# Fitting a helical minibinder to a DUF458 protein

The starting design is a 63-residue minibinder, rich in lysine and glutamate, for which the calculation finds no reliable placement on its target, a DUF458 domain-containing protein from Sulfoacidibacillus.

Starting design: MKEELKEKIREIFMEKLDKGFEKFEKKLKGVKDKKVENELQSAYMKFLFKEVNKLKKILDKIK

Target, possibly one domain of the full protein: MRFMSPTKGNMTMDDVAADISAYIAEQSEDRYRLIVGSDSQPHLARQSTLFVTAIVVHRVGKGARFYILKRPYKRPIPLRQRIFMEASMALEIVHELEKALGPHRVALPIEVHLDVGEDGETKALIKDLIGWVTQSGYLPKIKPESFGASKVADRYSKS

Co-folded model of the target and the binder:
């Protein structure tokens, strides 16, 4: 499992956890949000789907670091299934991130950003997804508060 | 080596979710009652939750 960071390049999950810990320690008086978001893009011409998961450590009002994982899947996946698989992957990543953060004693709650909203095709999924994320011990966010993982660079690159 | 095994297990997990979704979509075919649709969706979500928890346990055993 390898993440790409614009500032640090290719990283393991242990590298990501260490970088998050160091980033927080540099300005320990600031407030931080720890976020995991996932989205997906079908590539019908290639008969595949690209799943993207982002880990974000946001220094509120000042900046962020982010770490991108791309996982290709060898079949095109319909929208409803993509949403479920995005949530599954995000929860797996959050679990691995928590394990990696344990030695660094980072105790921030983790937000899970779901690519669903009250408008459109995915509305019917919201209740079940919120329940699943909450039951797993994390803070669910939906649109418009949530962001797609593939768009994390645009959202946070200006800091 | 161990990271390759973990990635293989993740691939198998993704295929299992994909096959489980095919069964779910087949059951949805022709369903027009929204209450029945929601019940089928909730059953599929329980399946996903169970499979994610199994995956977490398996990966935790591989160091």
């Amino acid at each position: 499992m390898r993440f790409m960071s614009p500032t640090k390049g290719n990283m393991t999950m242990d590298d990501v956890a260490a970088d998050i810990s160091a980033y927080i320690a540099e300005q320990s008086e600031d407030r931080y949000r720890l976020i995991v978001g996932s989205d997906s893009q079908p590539h019908l011409a290639r008969q595949s789907t690209l799943f993207v998961t982002a880990i974000v450590v946001h220094r509120v009002g000042k900046g962020a670091r982010f770490y991108i994982l791309k996982r290709p899947y060898k079949r095109p996946i319909p929208l409803r299934q993509r949403i479920f698989m995005e949530a599954s992957m995000a929860l797996e990543i959050v679990h691995e991130l928590e394990k990696a953060l344990g030695p660094h004693r980072v105790a921030l709650p983790i937000e899970v950003h779901l690519d669903v909203g009250e408008d459109g095709e995915t509305k019917a999924l919201i209740k079940d997804l919120i329940g699943w994320v909450t039951q797993s011990g994390y803070l669910p966010k939906i649109k418009p508060e949530s962001f797609g993982a593939s768009k994390v660079a645009d959202r946070y690159s200006k800091s | 080596m161990k990271e390759e095994l973990k990635e293989k297990i993740r691939e198998i997990f993704m295929e299992k979710l994909d096959k489980g979704f095919e069964k779910f979509e087949k059951k949805l075919k022709g369903v027009k009652d929204k209450k029945v649709e929601n019940e089928l969706q909730s059953a599929y979500m329980k399946f996903l939750f169970k499979e994610v928890n199994k995956l977490k346990k398996i990966l935790d055993k591989i160091k």

All structures and outcomes here are computed predictions, untested by experiment. Each round edits the incumbent, meaning the best design so far. Residues belong to the binder unless marked as the target's.

## The first helix and its surroundings

Round 1. What follows from E22Q in the first helix and E37L in the second?

Prediction: The modelled interface improves greatly, and both edits are carried forward. The binder now has a defined position, with Q22 against target R75 and L37 making no lasting contact. Both edits remove a negative charge, but their contributions cannot be separated.

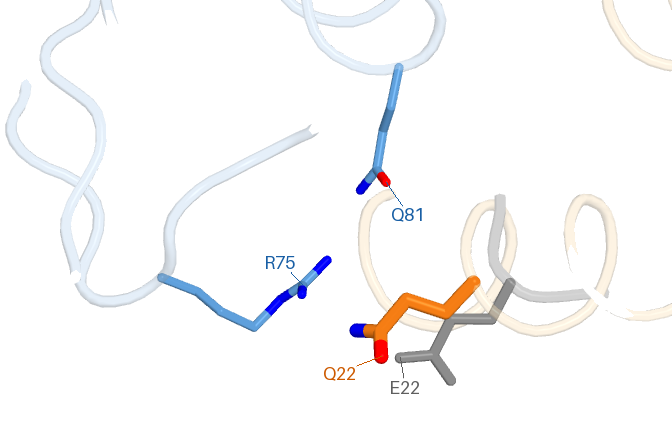
E22Q is shown with the old side chain in gray, the new one in orange, and target R75 and Q81 in blue. Each close-up shows one of several predicted models, with close polar atoms joined by dashes; the discussion ignores those that don't recur across predictions.

Round 2. How does M14N fare alongside Q22E?

Prediction: The pair is strongly disfavored by the calculation. In the incumbent, M14 lies against target M85 and M89, and Q22 against target R75; the variant has no dependable placement. A short, polar asparagine probably suits those methionines poorly, though restoring glutamate may also matter.

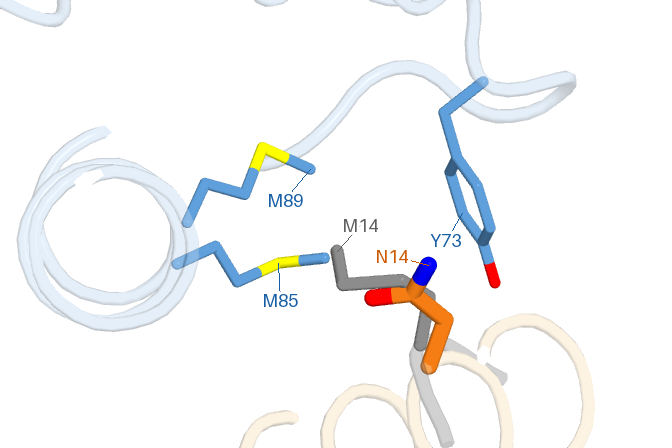
M14N, superimposed on the incumbent's pose, appears with target Y73, M85 and M89.

Round 3. What does E25Q do?

Prediction: The modelled interface deteriorates. E25 grazes target R80, whereas Q25 has no steady partner. Elsewhere, M14 reaches target F51 and Q41 hydrogen-bonds to target D128, while R10 leaves target E92 and M45 leaves target L129. Losing the charge attraction to the arginine is a plausible cause.

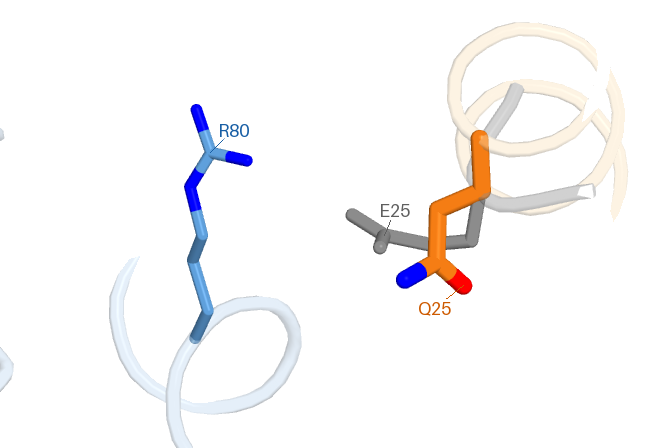
E25Q is shown beside target R80.

Round 4. What happens with F21W and F49W, one in each helix?

Prediction: The result is essentially level, so the incumbent stays. W21 keeps the phenylalanine's contacts with target Q81 and F84, adds target R80 and hydrogen-bonds to target Q81. W49 retains target W132 and reaches target Q135, while E7 loses its packing against target M1. The larger rings seem to fit without net benefit.

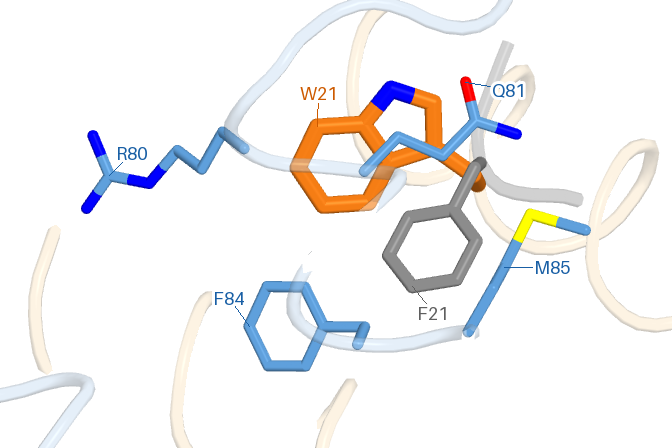
F21W appears among target R80, Q81, F84 and M85.

Round 5. How does the design respond to M14P?

Prediction: The modelled interface deteriorates sharply. A binder that rested M14 on target M85 and M89 can no longer be placed reliably. Proline lacks methionine's reach and cannot donate a helical backbone hydrogen bond, so both packing and helix shape may suffer.

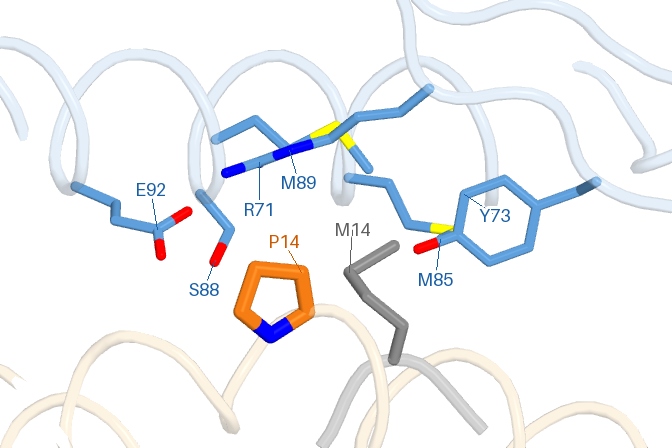
M14P is drawn with target R71, Y73, M85, S88, M89 and E92.

Round 6. What is the effect of E7V?

Prediction: The calculation is indifferent, and the edit is not kept. E7 touches target M1 and hydrogen-bonds to its backbone, while V7 makes no persistent contact. This link to the end of the target chain appears dispensable.

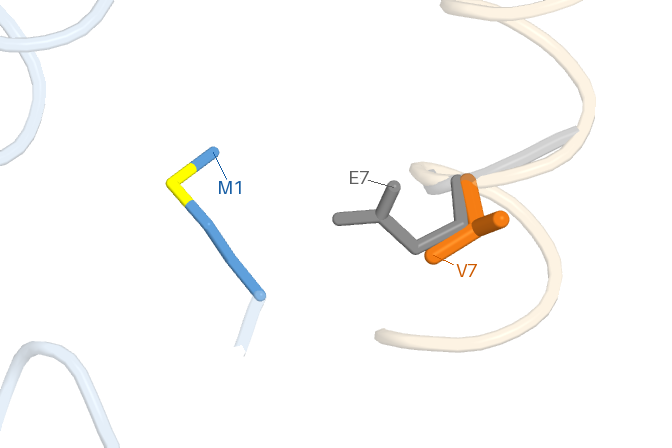
E7V is shown near target M1.

## The two helices around target F84

Round 7. What comes of combining E11K, Q22E, K35D and L48I?

Prediction: The combination is heavily disfavored, leaving the binder's position uncertain. In the incumbent, E11 and K35 have no steady target partners, Q22 meets target R75, and L48 meets target F84. Glutamate at 22 again accompanies an unsettled binder, despite the nearby arginine, but no round tests it alone.

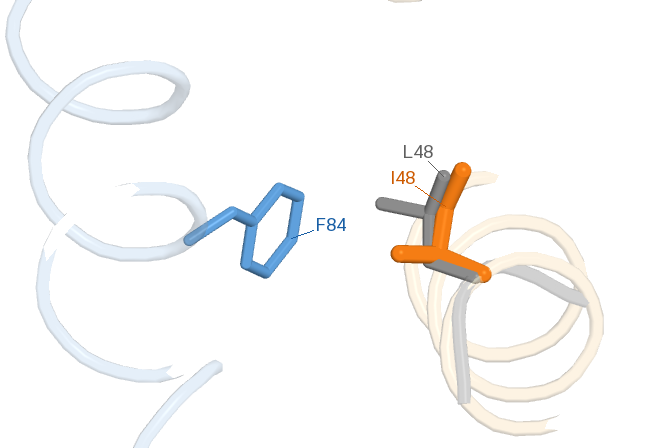
L48I appears beside target F84.

Round 8. How do E7M, E15I, F21M and D60N fare together?

Prediction: The calculation strongly disfavors them and finds no convincing arrangement. Beforehand, E7 touches target M1, E15 brushes target Y73 and K74, F21 rests on target Q81 and F84, and D60 forms a hydrogen bond to target H95 and a salt bridge to target K99. Losing the ring or the salt bridge could be costly, but no single edit can be blamed.

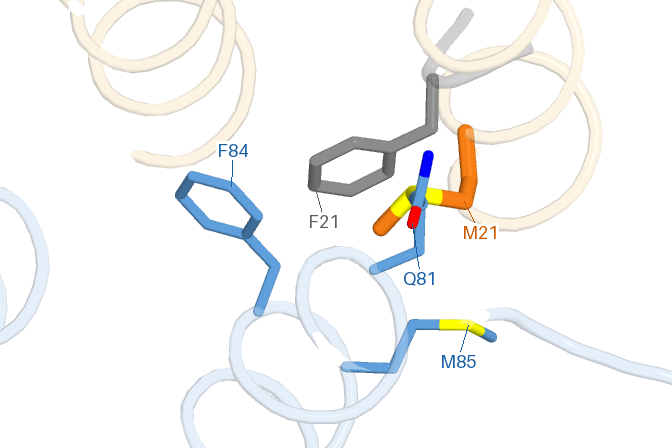
F21M is shown with target Q81, F84 and M85.

## Along the target helix from F84 to H95

Round 9. What does V52H change?

Prediction: The edit is favored and joins the incumbent. V52 touches only target W132; H52 keeps that contact, extends to target S88, L91 and E92, and hydrogen-bonds to the serine. A longer side chain with a polar ring seems to suit this partly polar patch. Meanwhile, F21 gains target M85, and packing lapses between E7 and target M1 and between D60 and target K99.

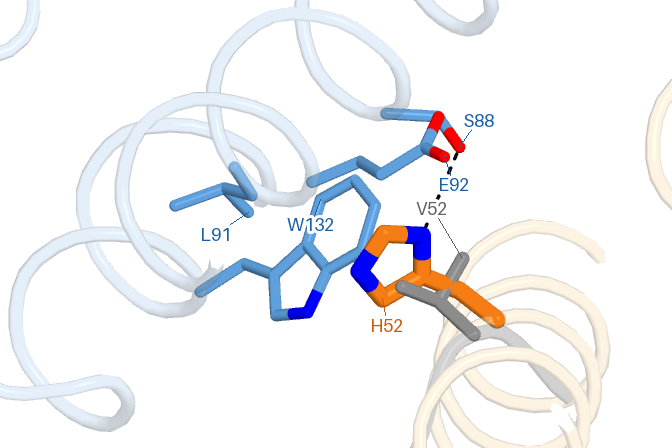
V52H appears among target S88, L91, E92 and W132.

Round 10. What results from M14I with H52Y?

Prediction: The modelled interface deteriorates. I14 retains target Y73 and M89 but loses the methionine's contacts with target F51 and M85. Y52 gives up target S88 and instead hydrogen-bonds to the backbone of target L91 and E92. Either the shorter reach at 14 or the bulkier ring at 52 could be responsible.

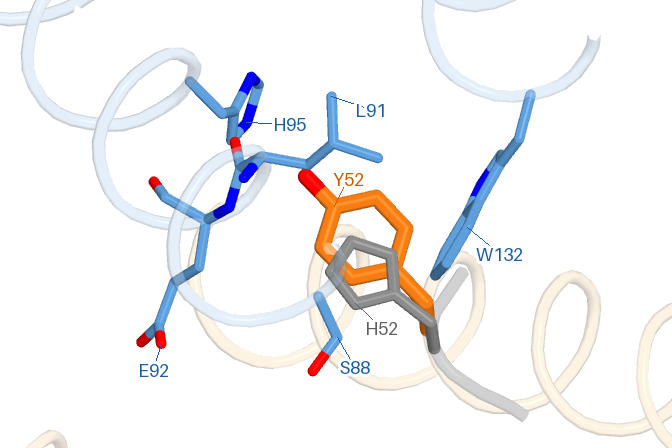
H52Y is drawn with target S88, L91, E92, H95 and W132.

Round 11. Where do M14N, L17F, Q22D and N38L lead?

Prediction: This set is strongly disfavored. N14 merely skims target Y73, abandoning target F51, M85 and M89. F17 keeps target F84 but loses target M85, D22 loses target R75, and position 38, previously free, just reaches target E121. The salt bridge from E15 to target K74 also disappears. Poorer packing along the first helix is a likely explanation.

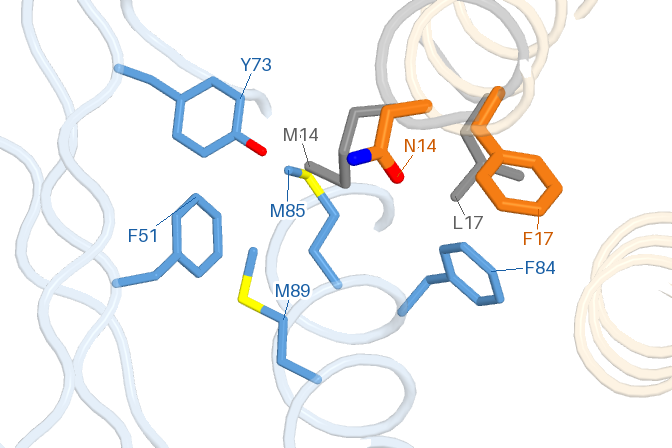
M14N and L17F are shown with target F51, Y73, F84, M85 and M89.

Round 12. What happens with K56P in the second helix?

Prediction: Little changes overall, and K56 stays. Both side chains lie against target H95. Other contacts shift: R10 gains a salt bridge to target E96, for example, while L17 and F21 leave target M85. Proline may be tolerated here because it preserves the local contact and lies near the end of the chain.

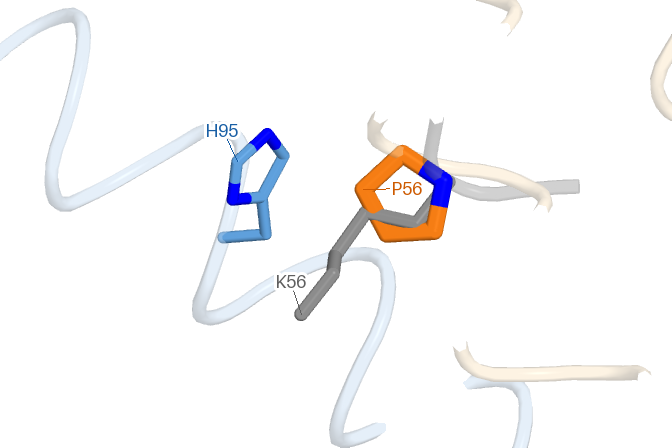
K56P appears next to target H95.

## Target W132 and the wider hydrophobic face

Round 13. How does F49I fare?

Prediction: The modelled interface improves greatly, and I49 is carried forward. F49 contacts target F84, D128 and W132, whereas I49 touches only the tryptophan. Elsewhere, L28 reaches target R80, and Q41 gains target L125 and a hydrogen bond to the backbone of target A124, although R10 leaves target E92. The smaller side chain may let the rest of the binder settle more snugly.

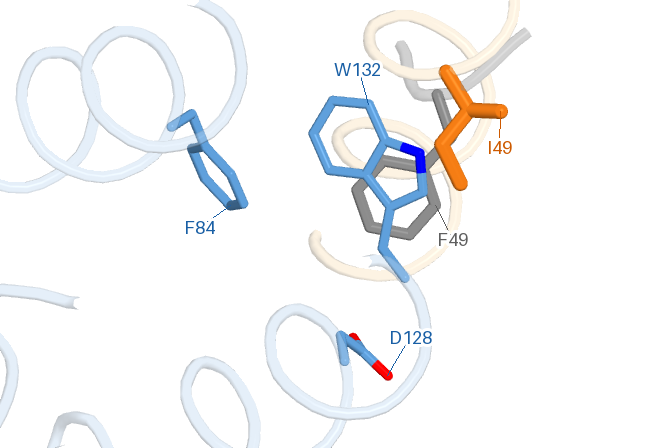
F49I is shown with target F84, D128 and W132.

Round 14. With H52 and I49 present, what does M14P do?

Prediction: It is again heavily disfavored. The binder holds a position this time, but P14 keeps only target Y73, losing target M85 and M89, and E15 loses its salt bridge to target K74. New contacts, including D18 against target R75, apparently cannot replace the methionine's packing.

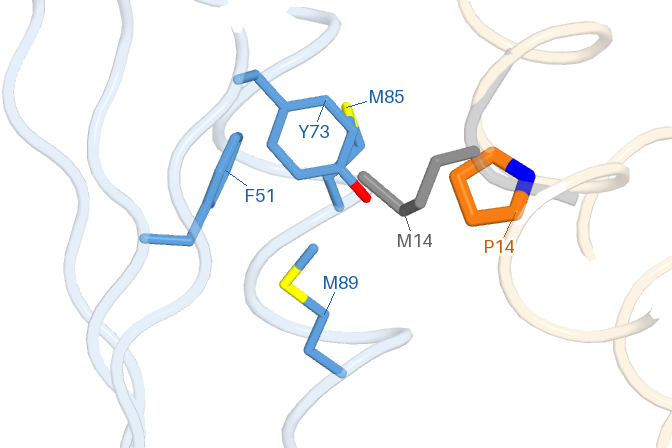
M14P appears with target F51, Y73, M85 and M89.

Round 15. What follows from Y44F?

Prediction: The outcome is about even, so Y44 remains. The tyrosine leans on target R80 and F84, while F44 has no steady contact, and L28 also leaves target R80. The contacts do not explain why these losses cost so little.

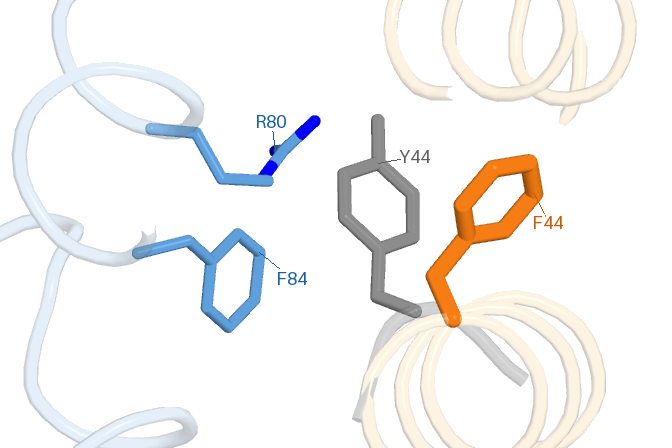
Y44F is drawn beside target R80 and F84.

Round 16. What is the joint effect of M1N, Q41I, M45A and L55Y?

Prediction: The calculation favors the set, and all four enter the incumbent. Position 1 still has no steady target contact. I41 stays against target A124 and L125 without the glutamine's hydrogen bonds. A45 keeps target F84 and D128 but gives up target L129 and W132. Y55 presses against target E92 and hydrogen-bonds to it, where leucine only grazed it. That bond or a more nonpolar fit at 41 may help, but neither is tested alone.

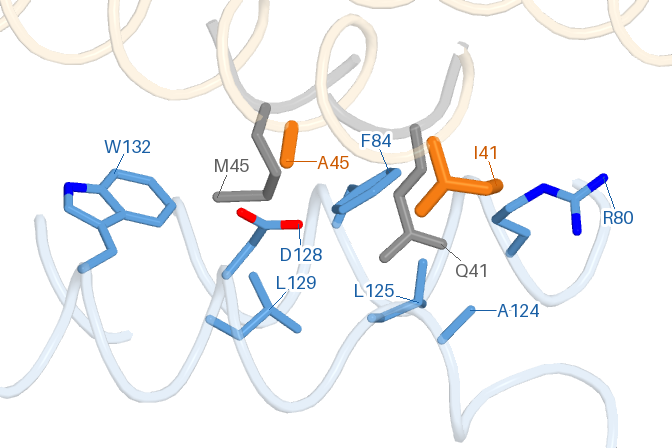
Q41I and M45A appear with target R80, F84, A124, L125, D128, L129 and W132.

Round 17. How does the design respond to L48M?

Prediction: The modelled interface deteriorates, and L48 stays. Both side chains contact target F84 and W132, so the contacts offer no explanation. Methionine's greater flexibility may make it costlier to hold in place.

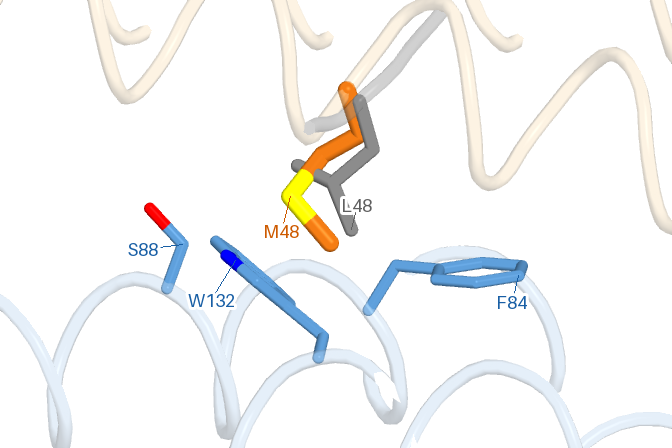
L48M is shown with target F84, S88 and W132.

## The interface as a whole

The best design comes from round 16 and carries M1N, E22Q, E37L, Q41I, M45A, F49I, V52H and L55Y. The calculation places it confidently and strongly favors it over the start.

Final design: NKEELKEKIREIFMEKLDKGFQKFEKKLKGVKDKKVLNELISAYAKFLIKEHNKYKKILDKIK

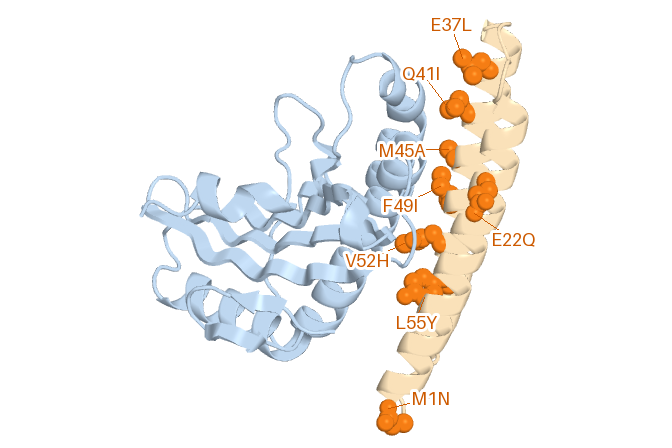
The whole complex shows the target in pale blue and the binder in pale orange, with side chains that differ from the start as orange spheres.

The predictions favor two helices covering the hydrophobic surface formed by target F84, M85, M89 and W132. On the first helix, they favor methionine at 14, reaching target Y73, M85 and M89, and accept either phenylalanine or tryptophan at 21. On the second, they prefer leucine at 48 and isoleucine at 49 against target W132, with histidine at 52 bonding to target S88. I41, A45 and Y55 are supported only as part of a group.

Around this core, the modelled salt bridges pair E15, D18, E25 and D60 with target K74, R75, R80 and K99, respectively. Only E25 is tested alone, and there the acid is preferred. Position 22 seems to differ: every variant that replaces its glutamine with an acid is disfavored, though always alongside other edits.

The predictions argue against proline at 14, and probably other side chains too short to reach both target methionines. They also disfavor glutamine at 25, methionine at 48 and a bulky aromatic ring at 49, even though such a ring touches more of the target.